Mutations in a nanobody directed at a bacterial gamma carbonic anhydrase family protein

The starting design is a 112-residue nanobody modelled against a helical stretch of a bacterial gamma carbonic anhydrase family protein. All structures and binding effects come from computation, not measurement.

Target sequence: MAIYEFEEKRPVIAATAFIHPQATVIGEVSIGERCYIGAGAIIRGDYGSISIGDGTNVQENAVLHTEPTTALEIQENVLIGHAAIVHGPGVARKGATIGMGAVVNASFDLGEHSMLAAGSLLPPRREIPACKLAMGNPARVSKEIPEQQQTINRISVEFYQELAGRCQQSLKRLDK

Starting nanobody: EVQLVESGGGLVQAGGSLRLSCVASGIIIEFQIIAWYRQPPGNERDWVATILGRFTDYADSVKGRFTVSRDNAKNTLYLQMNSLEPEDTATYYCWDYERDIWGQGTLVTVSS

This is the structural model for those sequences.
């Protein structure tokens, strides 16, 4: 378990959150209930703060960091895909999806139930309106998210919330 | 080598019921995002329902009438369609999200 205090700032982690033993959490970080923090994820709130709302997943090898003296706010039920990089300050609002391998630059606002497609790069000081899809490098807002994609995003979040509970019960390290 | 094969379509009167099957090979459907789509004659494919594990969701037009279920031992997904309406007439497809693979479809015709 790689959970670190930095200069008197300690992570605050809800009891039902699952933190993989190979994840790294540093400093001023709050993690809500039923969160899934995957192997290799790095959440570093050393000179800035990071908050992660209930039901959010931060998947394997994702990196969350924020500029000094700023805040990164990840609201509830957000999906942050494998190897995504999220650099605050900024807010990912309720139900937003950050696709695997995406890069989110500072001063962003991802609207409720918005989506940044896998592999996309959102430049600094950009917004994605609620329920809109952005894609590309540089990412551009293209269209309303199709209904089926919204359902896929929602049930994927629920799947990770269930997985968090299953990992707390059944994930056992076999080597030392 | 991944295949999805739909079956169970046919002609049914309005108000009737029908159960479609989607048999998968080359993947284990329990851990896949699988969806049902339908294509009405002369129109584009419309989303119907999605399943991942025990989690399901439905298009508004079919909520309360259609139910998705899965038999893991048979690697088969089902679509139970109740209270069928003429507007439900379409070719029904199952679709694997991750691989973007479609079945060949099964035709459902609902007569008034």
């Amino acid at each position: 378990m790689a959970i670190y205090e930095f200069e008197e700032k300690r992570p605050v982690i809800a009891a039902t959150a699952f933190i993989h033993p190979q994840a790294t959490v540093i400093g001023e970080v709050s993690i809500g209930e039923r969160c899934y923090i995957g192997a290799g994820a790095i959440i570093r709130g050393d000179y800035g703060s990071i908050s992660i709302g209930d039901g959010t997943n931060v998947q394997e090898n994702a990196v969350l960091h924020t500029e000094p003296t700023t805040a990164l706010e990840i609201q509830e039920n957000v999906l942050i895909g494998h190897a995504a990089i999220v650099h605050g300050p900024g807010v990912a609002r309720k139900g937003a999806t950050i696709g695997m391998g995406a890069v989110v630059n500072a001063s962003f606002d991802l609207g409720e139930h918005s989506m940044l497609a896998a592999g996309s790069l959102l430049p600094p000081r950009r917004e994605i309106p609620a329920c809109k899809l952005a894609m590309g490098n540089p990412a551009r807002v293209s269209k309303e998210i199709p209904e089926q994609q919204q359902t896929i995003n929602r049930i994927s979040v629920e799947f990770y919330q269930e997985l968090a509970g299953r990992c707390q019960q059944s994930l056992k390290r076999l080597d030392k | 080598e991944v295949q999805l094969v739909e079956s169970g379509g046919g002609l049914v009167q309005a108000g009737g019921s029908l159960r479609l099957s989607c048999v998968a090979s080359g993947i284990i459907i329990e851990f896949q995002i699988i969806a049902w789509y339908r294509q009405p004659p002369g129109n584009e494919r419309d989303w119907v329902a999605t399943i991942l594990g025990r989690f399901t969701d439905y298009a508004d037009s079919v909520k309360g009438r259609f139910t998705v279920s899965r038999d893991n031992a048979k690697n088969t997904l089902y679509l139970q369609m109740n209270s069928l309406e003429p507007e439900d007439t379409a070719t029904y497809y199952c679709w694997d999200y991750e691989r973007d693979i479609w079945g060949q479809g099964t035709l459902v015709t609902v007569s008034s």

Residues are numbered sequentially along each chain, without an antibody numbering scheme. The binder's CDR2 loop supplies much of the interface: Thr50, Leu52 and Phe55 cover target Ile155, and the latter two also reach Phe159. Beside them, binder Arg54 and Asp57 form salt bridges with target Glu162 and Arg154, respectively. Ile33 in CDR1 and Tyr97 in CDR3 rest on target Ile152, while framework residues Tyr37 and Trp47 meet target Gln148. This design is the first lead, and each round mutates the current lead.

Round 1. With Glu30→Asp, Phe31→Gly and Ile34→Met in CDR1 and Glu98→Ala in CDR3, the binder is predicted to associate about as readily as the starting design. None of these positions holds a steady contact with the target before or after, which probably explains the tolerance. Binder Trp95 gains contact with target Ile152, but the mutations are not kept.

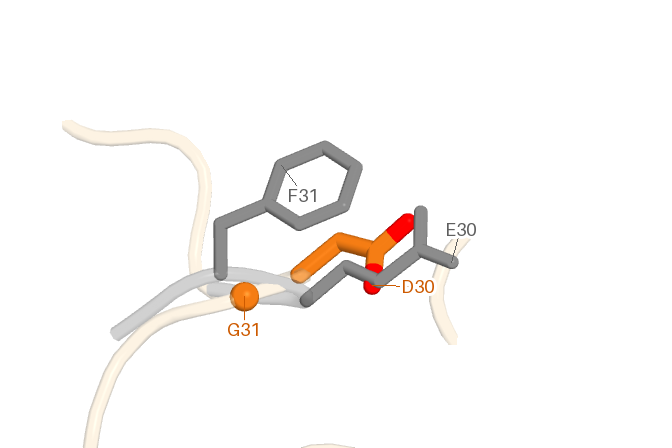
Glu30→Asp and Phe31→Gly, with no target residue near enough to draw; close-ups show old side chains in gray, new ones in orange and target residues in blue. These views use one predicted model apiece and draw its polar contacts as dashes; the text counts only contacts that most of the models share.

Round 2. Predicted affinity after Ile33→Gln, Arg54→Tyr, Asp57→Asn and Tyr58→Phe stands far below that of the current lead. The variant has no reliable pose. Neutral residues at 54 and 57 cannot form the salt bridges to target Glu162 and Arg154, and glutamine puts a polar group where Ile33 met target Ile152. Any of these could contribute.

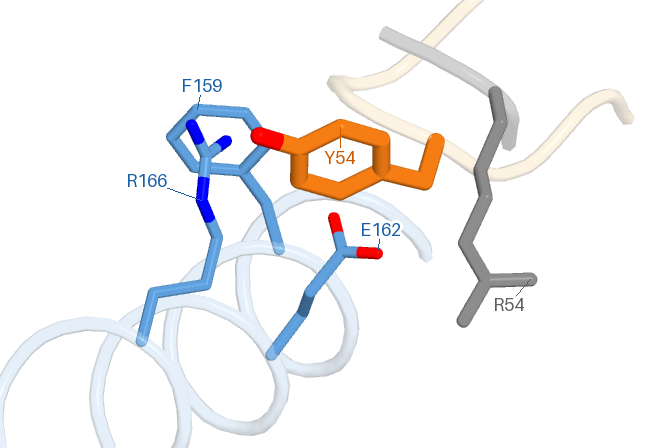
Arg54→Tyr near target Phe159, Glu162 and Arg166, with the variant overlaid on the earlier pose.

Round 3. Carrying Leu52→Arg, Phe55→Tyr, Ala59→Gly and Tyr97→Asp, the binder is expected to bind much less readily. Its placement becomes uncertain. Charged residues replace side chains that lay on nonpolar target surface, Leu52 on Ile155 and Phe159 and Tyr97 on Ile152. Burying charge is usually costly, although the mutations are not separated here.

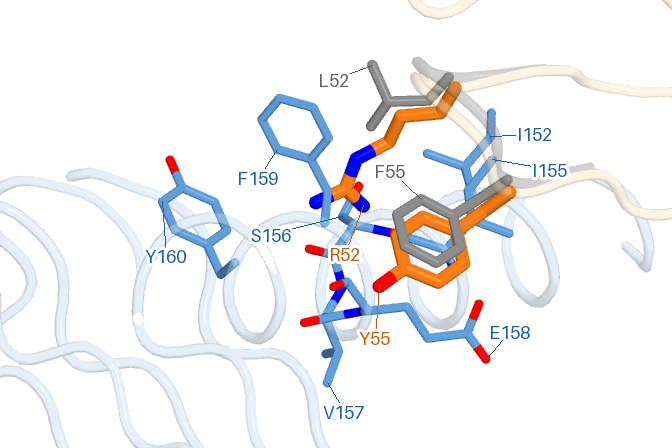
Leu52→Arg and Phe55→Tyr, superposed on the earlier pose, around target Ile152 and Ile155 through Tyr160.

Round 4. A variant combining Arg54→Ile, Phe55→Ser, Thr56→Phe and Asp57→Gln in CDR2 is modelled to associate far less readily than the current lead. No convincing complex emerges. The set removes both salt-bridging charges along with the ring covering target Ile155 and Phe159, and it alters Thr56, whose backbone hydrogen-bonded to target Arg154. The loss cannot be assigned to one position.

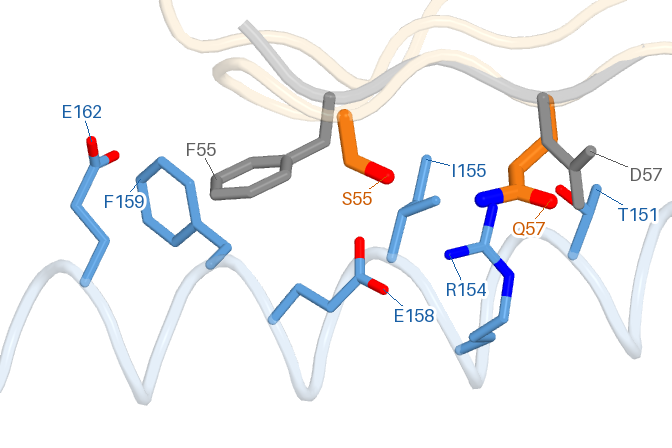
Phe55→Ser and Asp57→Gln, placed on the earlier pose, near target Thr151, Arg154, Ile155 and Phe159.

Round 5. After Ile33→Ala, Leu52→Phe, Phe55→Tyr and Ala59→Tyr, computed affinity falls far below the current lead's. The pose is unresolved. Alanine offers less surface to target Ile152, while the other substitutions add bulk near target Ile155, Phe159 and Glu147. A poorer overall fit is a plausible cause.

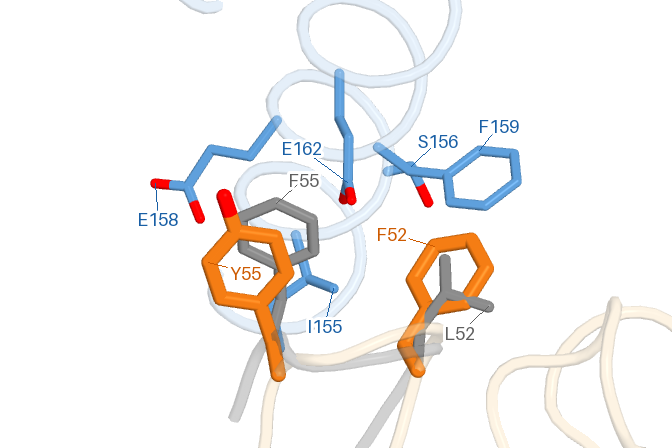
Phe55→Tyr and Leu52→Phe beside target Ile155, Ser156, Glu158, Phe159 and Glu162.

Round 6. With Phe55→Ser alone, the binder is predicted to bind less readily. The phenyl ring lay across target Ile155, Glu158, Phe159 and Glu162, and the serine variant cannot be placed with confidence. A small polar side chain presumably leaves too much of this surface uncovered.

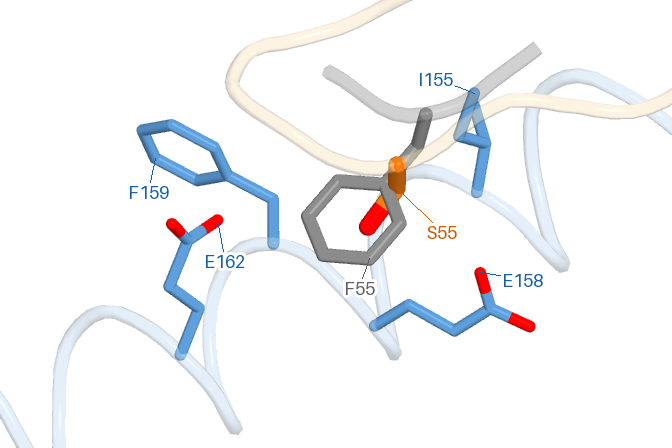
Phe55→Ser facing target Ile155, Glu158, Phe159 and Glu162.

Round 7. The CDR3 variant Tyr97→Met is expected to associate less readily than the current lead. Tyrosine rested against target Ile152, whereas the methionine variant lacks a dependable pose. Methionine is hydrophobic but flexible, so greasiness alone seems an inadequate substitute for tyrosine here.

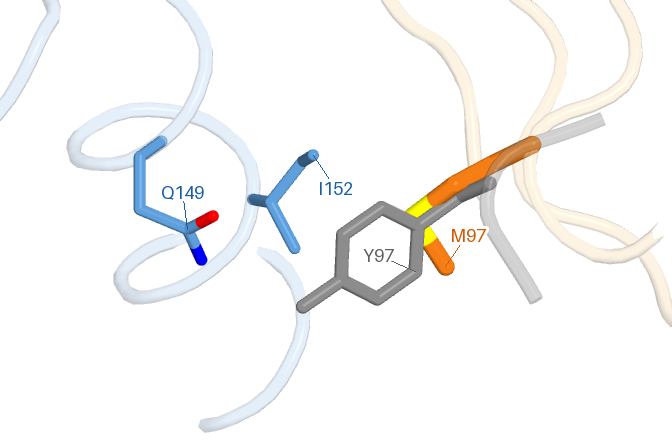
Tyr97→Met next to target Gln149 and Ile152.

Round 8. Modelled affinity after Ile51→Asp lies far below that of the current lead. The pose becomes unreliable, although Ile51 only grazed target Ile155, so direct contacts explain little. This position usually faces the nanobody's core, where a carboxylate could disturb the support for CDR2.

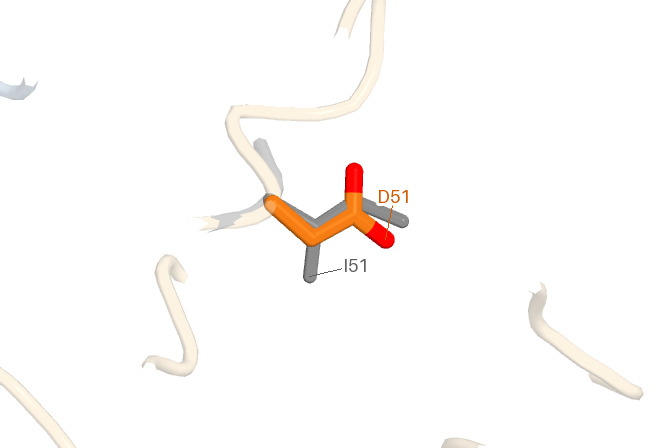
Ile51→Asp, overlaid on the earlier pose, with no target residue within drawing range.

Round 9. Given Leu52→Val, the binder is predicted to bind much less readily. Leucine reached target Ile155 and Phe159, and no clear pose survives its replacement. Valine is also nonpolar but is shorter and branches nearer the backbone, which suggests that reach and shape matter at this position.

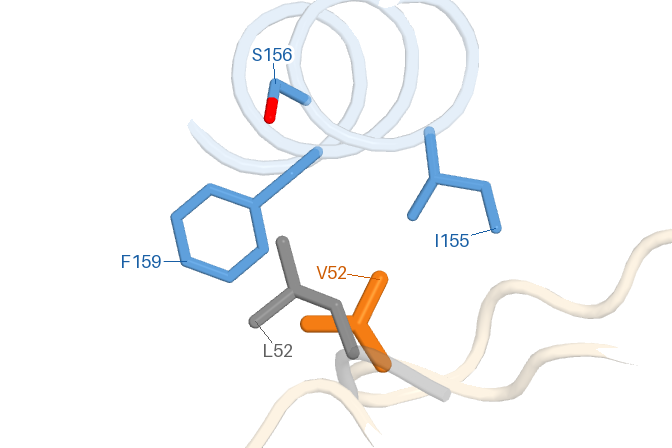
Leu52→Val opposite target Ile155, Ser156 and Phe159.

Round 10. With Leu52→Lys, Arg54→Ile, Asp57→Glu and Tyr97→Ala, computed association is far weaker than for the current lead. The variant finds no settled placement. Glutamate preserves the charge that paired with target Arg154, but the partner for Glu162 is gone, lysine replaces a nonpolar contact with Ile155, and alanine removes the ring on Ile152. Their individual effects remain unknown.

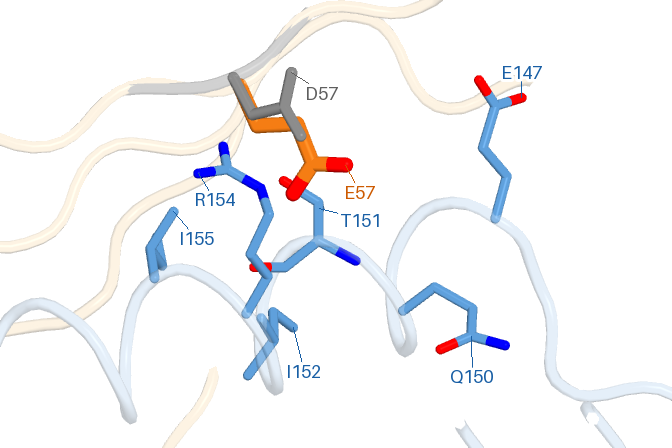
Asp57→Glu, superposed on the earlier pose, near target Glu147, Thr151, Arg154 and Ile155.

Round 11. Predicted affinity after Thr50→Val stands above that of the current lead. Both side chains contact target Ile155, but valine swaps a hydroxyl for a methyl at nearly the same size, probably a better match for that nonpolar neighbor. The gain comes despite lost hydrogen bonds from binder Tyr37 to target Gln148 and from binder Asp57 to target Thr151. This variant becomes the current lead.

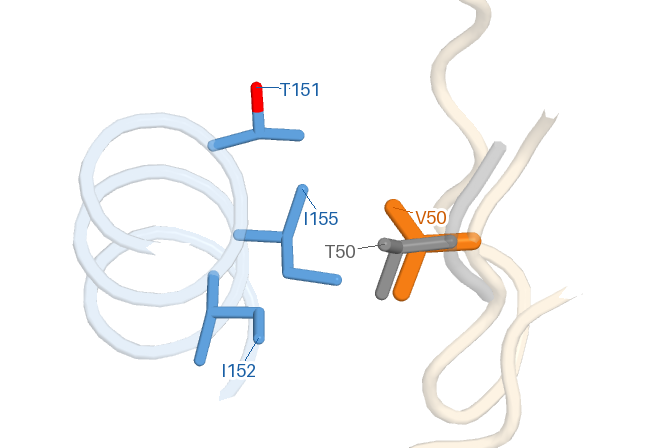
Thr50→Val beside target Thr151, Ile152 and Ile155.

Round 12. With Leu52→Phe added, the binder is expected to bind less readily. The ring keeps leucine's contacts with target Ile155 and Phe159 and also reaches Ser156, so lost contacts do not account for the decline. Together with the valine result, this suggests a site that suits leucine's size and shape.

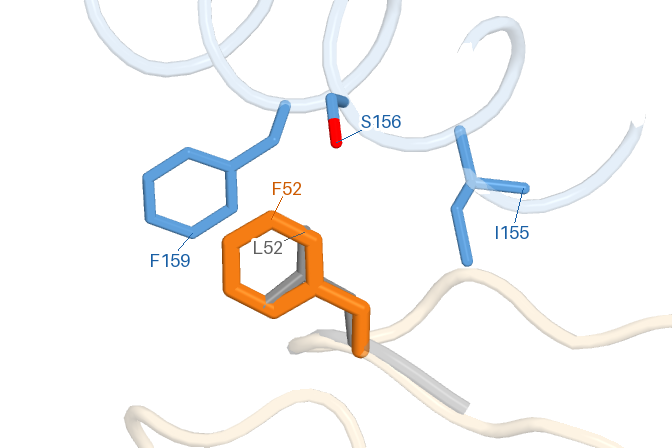
Leu52→Phe against target Ile155, Ser156 and Phe159.

Round 13. The combination of Ile33→Pro, Val50→Ile, Ile51→Phe and Tyr97→Phe is modelled to associate far less readily than the current lead. No trustworthy pose results. In the lead, Tyr97 now hydrogen-bonds to target Gln149, which phenylalanine cannot do. Proline may also distort CDR1 near target Ile152, and the larger residues at 50 and 51 may crowd CDR2.

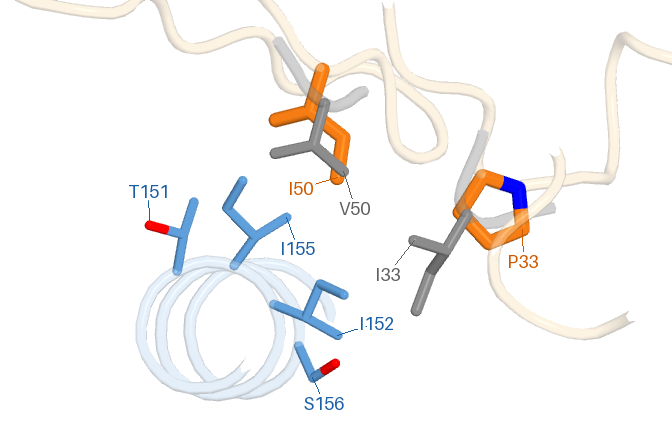
Val50→Ile and Ile33→Pro near target Thr151, Ile152, Ile155 and Ser156.

Round 14. After Ala59→Pro, computed affinity rises above the current lead's. Alanine only brushed target Glu147, and proline has no steady target contact, but the hydrogen bond from binder Tyr37 to target Gln148 returns. Proline may act indirectly by stiffening the end of CDR2. It joins Val50 in the current lead.

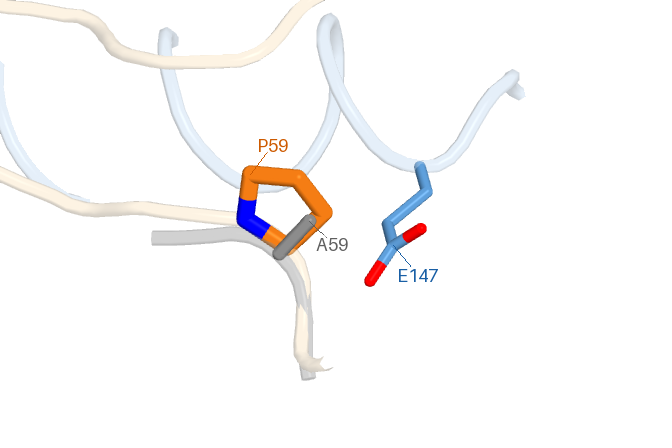
Ala59→Pro near target Glu147.

Round 15. With Gln32→Val and Ile34→Met in CDR1 and Ile51→Leu and Tyr58→Gly in CDR2, the binder is predicted to bind more readily. Position 51 still only skims target Ile155, and the others make no steady contact before or after. Binder Val50, however, now also meets target Thr151 and Ile152, suggesting that the loops seat more closely. No single mutation can be credited, and all are carried forward.

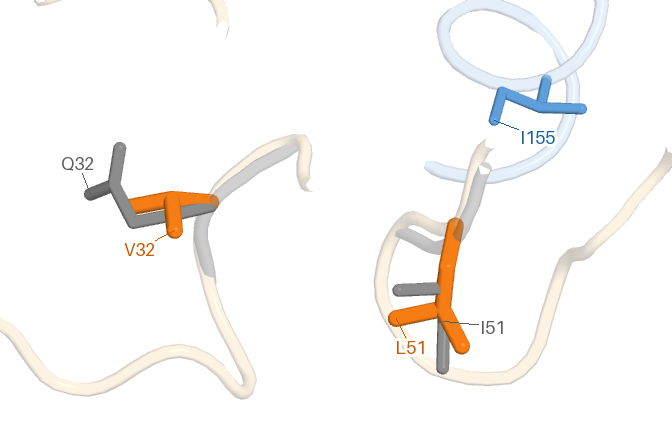
Ile51→Leu and Gln32→Val, shown with target Ile155.

Round 16. The Asp57→Leu variant is expected to associate far less readily than the current lead. Aspartate touched target Thr151 and paired with Arg154; leucine instead lies on Ile155 and Phe159, and the pose shifts. Binder Trp47 leaves target Glu147 and Gln148 for Ile155, binder Trp95 picks up Gln148, and binder Val50 loses Thr151. The salt bridge appears to help fix the binder's position along the helix.

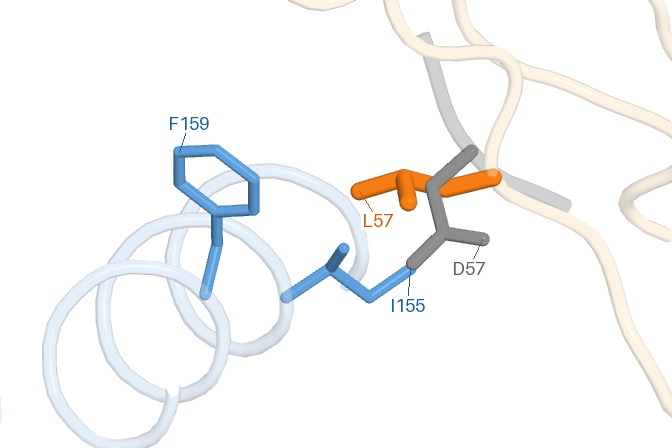
Asp57→Leu with target Ile155 and Phe159, the earlier binder overlaid on the new pose.

Round 17. Modelled affinity after Tyr97→His stands below that of the current lead. Histidine retains contact with target Ile152 but loses both the packing and the hydrogen bond at Gln149. Its smaller ring probably cannot span both residues.

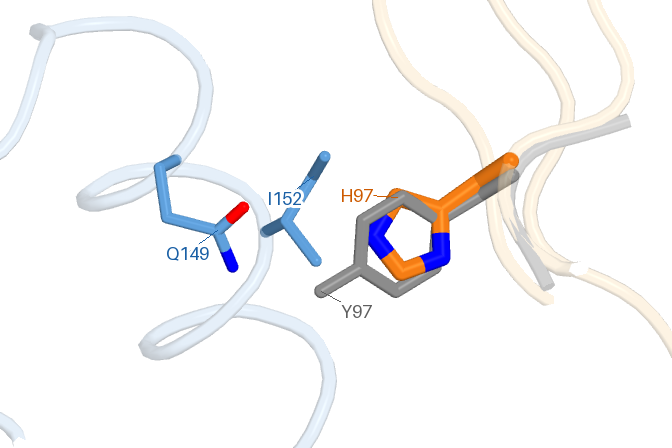
Tyr97→His beside target Gln149 and Ile152.

The best design overall is the round 15 variant, carrying Gln32→Val, Ile34→Met, Thr50→Val, Ile51→Leu, Tyr58→Gly and Ala59→Pro. Its predicted binding is far better than the starting design's, though confidence in the modelled interface is moderate.

Final nanobody: EVQLVESGGGLVQAGGSLRLSCVASGIIIEFVIMAWYRQPPGNERDWVAVLLGRFTDGPDSVKGRFTVSRDNAKNTLYLQMNSLEPEDTATYYCWDYERDIWGQGTLVTVSS

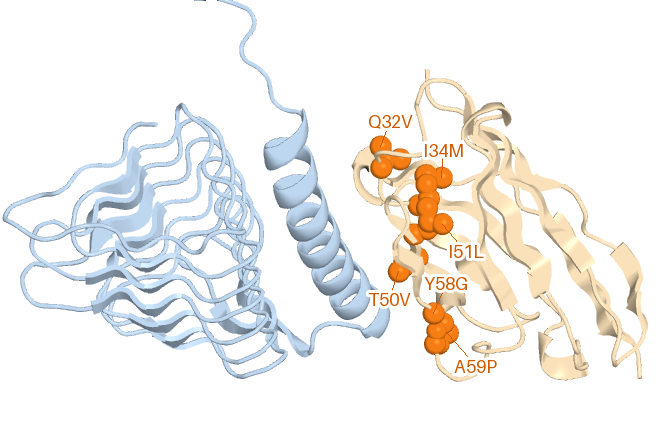
The final complex, with the target in pale blue, the binder in pale orange and side chains that differ from the start as orange spheres.

For this target, the predictions favor closely fitted nonpolar cover over its Ile152, Ile155 and Phe159. On the binder, that means valine rather than threonine at 50, leucine rather than valine or phenylalanine at 52, a phenyl ring at 55, and tyrosine at 97, reaching target Gln149 as well as Ile152. Asp57 is favored opposite target Arg154. Binder Ile33, Trp47 and Arg54, the partner of target Glu162, complete the interface, although none is tested alone. Behind the contact surface, the predictions favor proline at 59 and an aliphatic residue at 51. They argue against a carboxylate at 51, smaller side chains at 52, 55 or 97, and trading the salt bridge at 57 for extra hydrophobic contact.